Side-chain changes in a nanobody directed at an LppX_LprAFG lipoprotein

The target was an LppX_LprAFG lipoprotein from the Terrabacteria group, with the sequence: MRAVACLGAALLMACSGSANVDATKTLRDGGTAMGQLKTVSATLKLTKEVISIQGFTLVNAKTSVRLPDDSDTIYTVKQQDVSIGLEVVITSGHVYLHVPFSTFQEVTGDQATAFPNMAKLFDPTTGLPAVIPLGKDPKYVSTDQVGGTDSYQIATSYTADQVRSLLSELDASGPVAARVWVGTSDHLIRKATLDGPFGDGGTEAAVEVAISNFNGAVSITSPTP

The starting nanobody, numbered sequentially rather than by an antibody scheme, was: EVQLVESGGGVVQPGGSLRLSCAASGFSIDALVMSWVRQAPGKGPEWVSSIISFGNITMYADSVKGRFTISRDNSKNTLYLQMNSLRPEDTALYYCAKDEGWTPDFDRSSQGTLVTVSS

Co-folded model of the target and the binder:
């Protein structure tokens, strides 16, 4: 047991280095803080190329979001030996796609529904804010620096259905192990990792999510074709 | 080696139709993005149309939308451009292009096929 000097009777004090971090409360506080955001940016990176979006092998995705419904997402995707970008802008109920050689084009009908709106990932009632607190058997691991911010690392797990509800392309065949870094002061989540059977035949893969630009400037407008 | 061979061009009256073909070898036509580009006399290259590998997303320049249809046949490793309601301003050398990353550089690696629309 490491003794940390906590002074003052009747004060509620944060004692750093304590093993008594309430992991369930930490995830709940993370969900609450993330649920109040108006804008946010995120990067998703894979350690294995086992996840597909619309038939492409996903390498990474970078998104900026203005809640409730606006997003600008750049997917780096791979087929065979070639990596290219796909940019999807969703704003005012319209979906715009940009690929190499093209101008932005509006996509409608069934083709439009094939692109997830990344703003929904941060929706306070259906997205990360709602799902993060549902982690099974959460445990405090350590206090780490994430981008210069002290964060509680919480180990937990989510069902395949919970992860799929956030992004259908994260289609696991069983439970997903997770680590979530929740800011000690602001409760914002700056990093999460998912480790689970995302590949064919239950092949293990890992996904890292970096989250930043909390209530920061974003520019999401209808592109000119 | 990667090769793209265009065919199907020719001389046609305004309002006519042509079907261009682009036969690929050395790679699958089911590449992530395949495009048609044209170059009119005295002008730079102009993007015409693209098809994305999952087959249901097609994109068109405004100047050809509603008149041109891009498609591919994976069993023949061939990309097509069906051109209807042709206009004199569609006169150009047409060529296909394989996706080349993020850059919009239209370096041509093939001869193309000439389409001439005139009375």
């Amino acid at each position: 047991m490491r003794a940390v000097a906590c002074l003052g009777a009747a004060l509620l004090m944060a004692c750093s280095g304590s093993a008594n971090v309430d992991a369930t409360k930490t995830l709940r506080d993370g969900g609450t803080a993330m649920g109040q955001l108006k804008t946010v940016s995120a990067t998703l990176k894979l350690t294995k190329e086992v996840i597909s979006i619309q038939g492409f092998t996903l390498v990474n995705a970078k998104t900026s979001v203005r809640l409730p419904d606006d997003s600008d997402t750049i997917y780096t995707v791979k087929q065979q030996d070639v990596s290219i970008g796909l940019e999807v802008v969703i704003t005012s109920g319209h979906v715009y796609l940009h690929v190499p050689f093209s101008t932005f084009q509006e996509v409608t009908g069934d083709q439009a529904t094939a692109f997830p709106n990344m703003a929904k990932l941060f929706d306070p009632t259906t997205g990360l804010p709602a799902v993060i607190p549902l982690g099974k058997d959460p445990k405090y691991v350590s206090t780490d620096q994430v981008g210069g911010t002290d964060s509680y690392q919480i180990a937990t797990s989510y069902t395949a259905d919970q992860v799929r509800s956030l992004l259908s392309e994260l289609d696991a065949s069983g439970p997903v192990a997770a680590r979530v870094w929740v800011g000690t002061s602001d409760h914002l989540i700056r990093k999460a990792t998912l480790d689970g059977p995302f590949g064919d035949g239950g092949t293990e893969a890992a996904v890292e999510v970096a989250i930043s630009n909390f209530n920061g400037a974003v520019s999401i407008t209808s592109p000119t074709p | 080696e990667v090769q793209l061979v265009e065919s199907g061009g020719g001389v046609v009256q305004p309002g006519g139709s042509l079907r261009l073909s682009c036969a690929a070898s050395g790679f699958s036509i089911d590449a992530l993005v395949m495009s048609w580009v044209r170059q009119a006399p005295g002008k730079g290259p102009e993007w015409v149309s693209s098809i994305i590998s999952f087959g249901n997303i097609t994109m068109y320049a405004d100047s050809v939308k509603g008149r041109f249809t891009i498609s591919r046949d994976n069993s023949k490793n061939t990309l097509y451009l069906q051109m209807n309601s042709l206009r004199p301003e569609d006169t150009a050398l047409y060529y296909c292009a394989k996706d080349e990353g993020w850059t919009p550089d239209f370096d041509r690696s093939s001869q193309g096929t000439l389409v001439t629309v005139s009375s």

All structures and effects on binding described here were predicted computationally, and none was measured.

Relative to the starting design, I52F was predicted to bind worse. The binder's Ile52 had rested against target Val99, whereas the phenylalanine variant could not be placed reliably on the target. The ring may have been too bulky for this site.

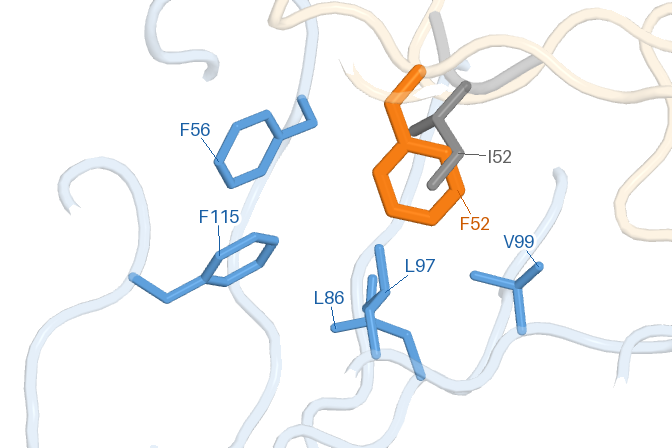
I52F, with the old side chain in gray, the new in orange, and target Phe56, Leu86, Leu97, Val99 and Phe115 in blue. Each close-up shows one of several predicted models, with close polar atoms joined by dashes; the description keeps to bonds found in a majority of the models.

The computed effect of S28T on binding was essentially flat. Serine and threonine both only grazed target Gln80, and a new backbone hydrogen bond from binder Tyr60 to target Gln105 brought no evident benefit.

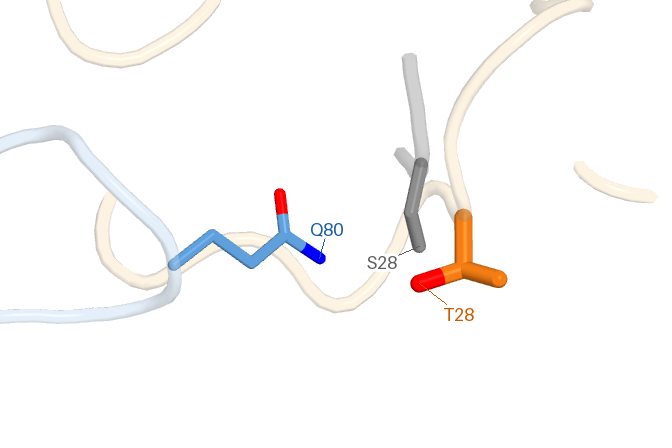
S28T beside target Gln80.

Variant D30S showed no appreciable change in predicted affinity. The backbone of Asp30 had hydrogen-bonded to target Gln79, while serine merely brushed that residue and Phe56. New packing of binder Val37 and Pro104 against target Phe101 and Pro100, respectively, may have compensated. Asp30 was retained.

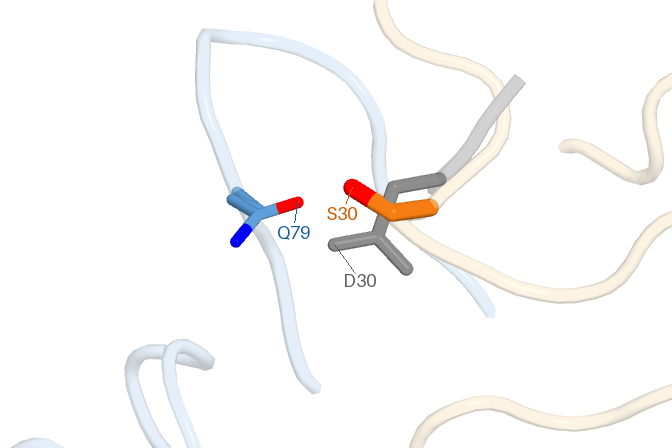
D30S beside target Gln79.

With I57H, the nanobody ranked far below the starting design in predicted binding. Ile57 had lain against target Leu97, Gln111 and Phe115, and histidine left no credible bound arrangement. A polar ring probably suited this largely nonpolar patch poorly.

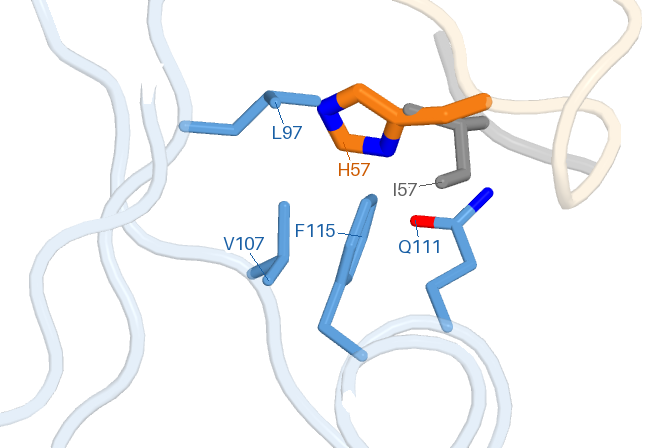
I57H among target Leu97, Val107, Gln111 and Phe115.

The binder bearing I57S was predicted to underperform the starting design by a wide margin. Its placement was again uncertain. Since both a small and a larger polar residue fared badly, target Leu97 and Phe115 appeared to need a hydrophobic partner.

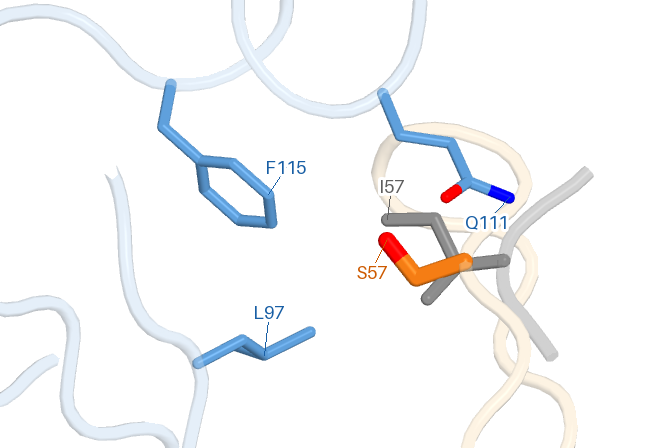
I57S with target Leu97, Gln111 and Phe115.

Against the starting design, I52P was expected to bind far worse. No dependable complex emerged to show what became of the contact with target Val99. Proline restricts the backbone and lacks an amide hydrogen, so it may have distorted this part of the nanobody.

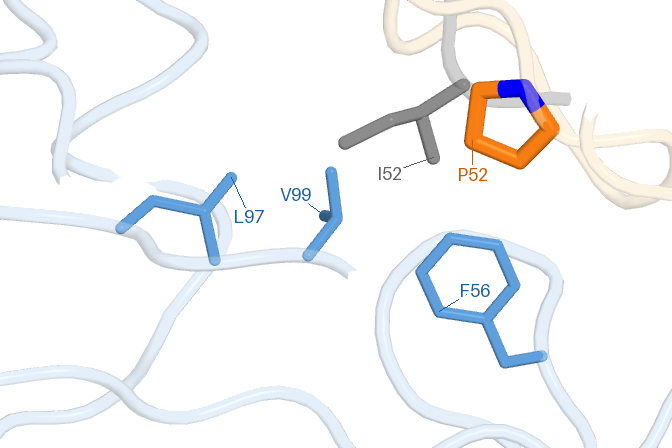
I52P near target Phe56, Leu97 and Val99.

The computed outcome of I52V was positive for binding, and this variant became the best design so far. Valine touched target Val99 more lightly than isoleucine had, but binder Gly101 gained a backbone-to-backbone hydrogen bond with target Gly85, and binder Pro104 met target Pro100. Unlike phenylalanine or proline, a smaller branched residue may have let the neighbouring loop settle closer.

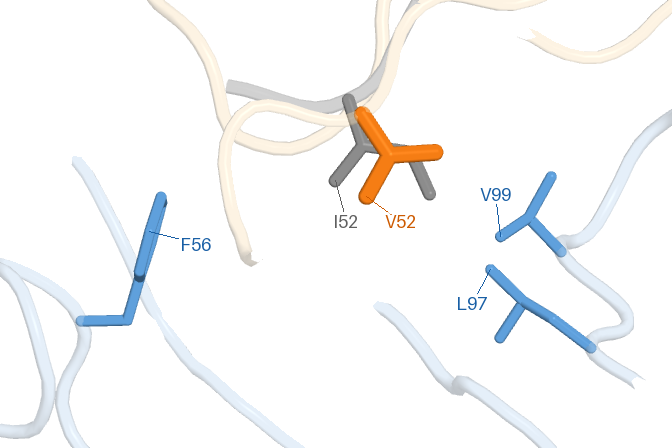
I52V near target Phe56, Leu97 and Val99.

The variant combining F54W and I57R showed a large loss in predicted affinity and could not be positioned with confidence. Phe54 had contacted target Ile53, Gln54, Phe56, Ala114 and Phe115, adjoining the patch covered by binder Ile57. A charge at position 57 was a plausible cause, given the earlier polar substitutions, but its effect could not be separated from that of the larger ring.

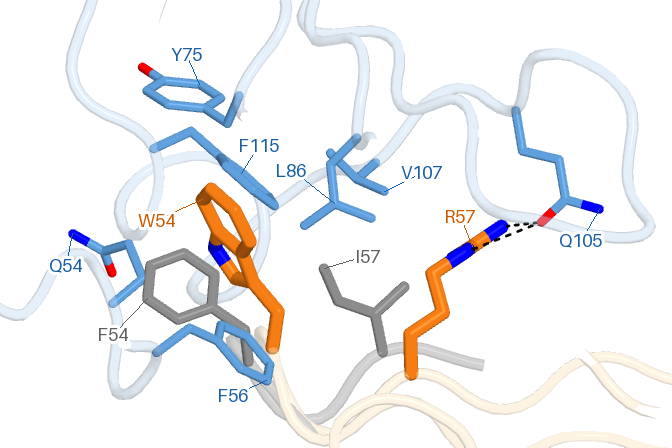
F54W and I57R with target Gln54, Phe56, Tyr75, Leu86, Gln105, Val107 and Phe115.

With A31D, predicted binding rose above that of the best design so far, and the change was kept alongside I52V. Alanine had scarcely reached target Gln79, whereas aspartate packed against it and formed a backbone hydrogen bond to it. Binder Asp30 gained a backbone hydrogen bond to target Gln80, and binder Leu32 moved from target Phe56, Val77 and Ile84 to Gln80 and Val82. The benefit may have come from closer engagement of these glutamines rather than from charge.

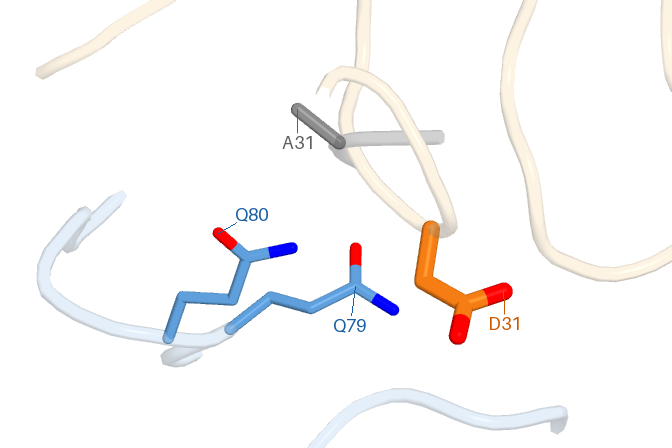
A31D beside target Gln79 and Gln80.

The binder bearing G101V fell far short of the best design so far in modelled binding. Glycine had paired its backbone with those of target Ser83 and Gly85, while valine made no persistent contact. The hydrogen bonds from binder Asp30 and Asp31 also disappeared. A branched side chain probably obstructed the close approach to the target strand.

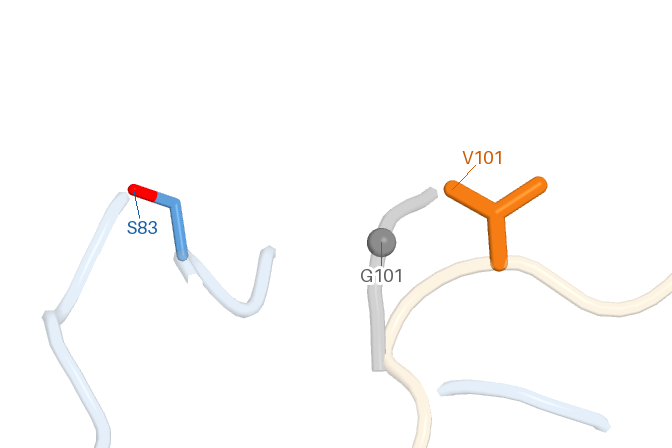
G101V beside target Ser83.

Compared with the best design so far, S35R was predicted to bind much worse. Arginine contacted target Phe101 as serine had, but binder Val37 and Ala97 lost their contacts with that ring, and binder Trp47 parted from target Gln105. The long, charged side chain probably crowded the space around the ring, a cost that new packing on target Ile84 did not offset.

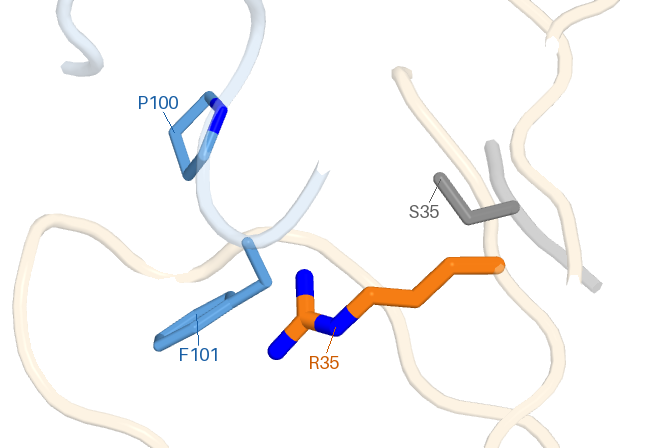
S35R with target Pro100 and Phe101.

Computed together, W102N and T103N were strongly negative for binding. Tryptophan had covered target Ile74, Thr76 and Gly85, whereas Asn102 only skimmed Ser83. Position 103 lost its faint contact with target Pro100, and binder residues 30 to 32 lost contacts with target Gln79 and Gln80. Removal of the aromatic surface seemed the likelier cause, although neither change was tested alone.

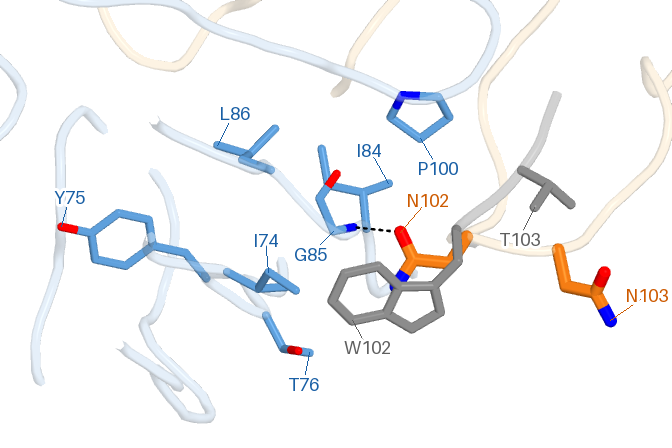
W102N and T103N with target Ile74, Tyr75, Thr76, Ile84, Gly85, Leu86 and Pro100.

Variant F106W gave a large drop in predicted affinity. Both rings lay against target Phe101, but with tryptophan, binder Val37 lost its contact there, and binder Asp30 and Leu32 lost theirs with target Gln80. As with S35R, added bulk beside target Phe101 appeared to disturb the fit, despite some new packing elsewhere.

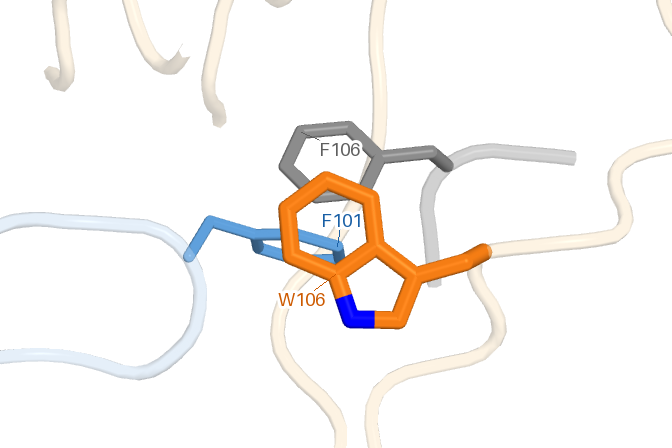
F106W beside target Phe101.

With D31L and T103N, the nanobody was predicted to rank above the best design so far, and both changes were carried forward. Leucine gave up aspartate's backbone hydrogen bond but spread across target Gln79, Gln80 and Val82. Binder Asp30 switched its hydrogen bond from target Gln80 to Gln79, and binder Leu32 left Gln80 and Val82 for the hydrophobic Ile84 and Leu86. Asn103 held no lasting contact, where threonine had grazed target Pro100. The contacts suggested a role for leucine, but the gain could be assigned only to the pair.

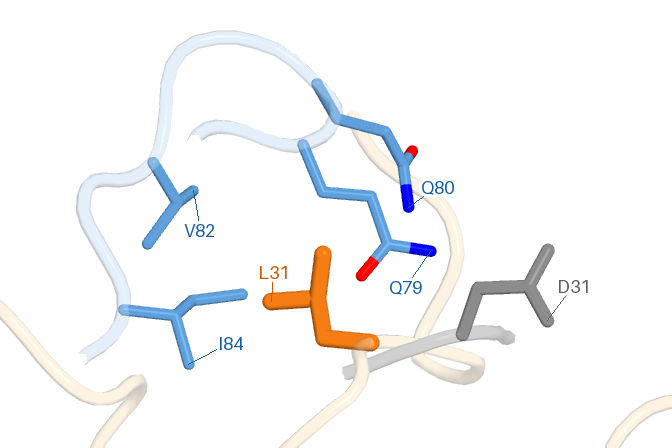
D31L with target Gln79, Gln80, Val82 and Ile84.

The binder bearing F27D was predicted to underperform the best design so far. Either residue made only marginal contact with target Gln80, so direct contacts did not explain the result. Binder Ser28 lost a backbone hydrogen bond to Gln80 and binder Val52 lost contact with target Leu97, possibly because phenylalanine had supported the shape of its loop.

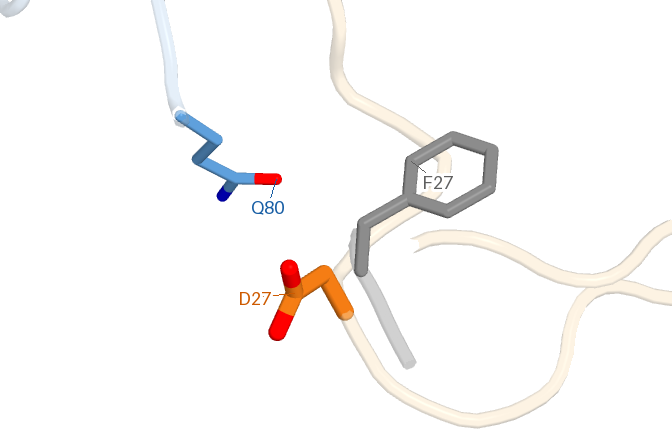
F27D beside target Gln80.

Relative to the best design so far, F54I was predicted to bind better, and it was adopted. Phenylalanine had lain against target Ala114 and Phe115, while isoleucine kept Phe115 and exchanged Ala114 for Phe56. A compact aliphatic side chain may have fitted more closely against the two target rings.

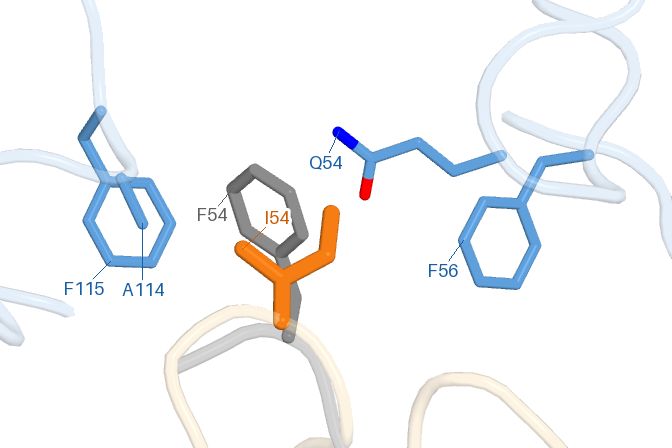
F54I among target Gln54, Phe56, Ala114 and Phe115.

The computed outcome of W102Y was about neutral for binding, and tryptophan was retained. Trp102 had contacted target Ile74, Gly85 to Glu87 and His98 to Pro100, and had hydrogen-bonded to the backbone of Tyr75. Tyrosine made no consistent contact, so the contacts left its tolerance unexplained.

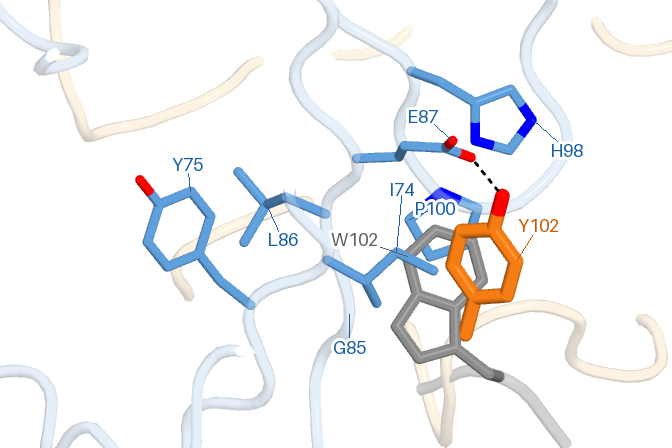
W102Y with target Ile74, Tyr75, Gly85, Leu86, Glu87, His98 and Pro100.

The best design overall differed from the start by A31L, I52V, F54I and T103N. It was predicted to bind far better, with a confidently modelled interface, and its sequence was: EVQLVESGGGVVQPGGSLRLSCAASGFSIDLLVMSWVRQAPGKGPEWVSSIVSIGNITMYADSVKGRFTISRDNSKNTLYLQMNSLRPEDTALYYCAKDEGWNPDFDRSSQGTLVTVSS

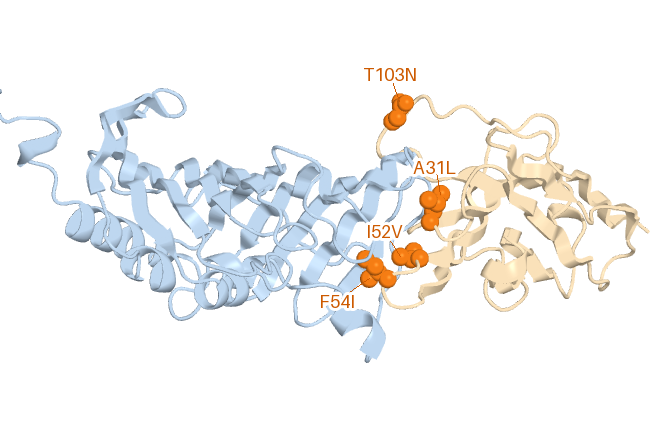
The final complex, with the target in pale blue, the binder in pale orange and the side chains that differ from the start as orange spheres.

Taken together, the predictions favored moderately sized hydrophobic side chains against target Phe56, Ile84, Leu86, Leu97, Val99 and Phe115. Binder Leu32, Val33, Val52, Ile54, Ile57 and Met59 supplied them, and at positions 52 and 54 the smaller branched residue was preferred. Leu31, introduced with Asn103, added packing against target Gln79 and Gln80. Backbone hydrogen bonds joined binder Ser28, Asp30 and Leu32 to those glutamines, binder Gly55, Asn56 and Thr58 to target Gln111 or Gln105, and binder Gly101 to target Ser83.

The predictions also favored keeping the binder's glycine at 101, phenylalanine at 27 and probably an aromatic residue at 102, with Trp47 and Phe106 against target Phe101. They disfavored polar residues at binder position 57, phenylalanine or proline at 52, and added bulk at 35 or 106.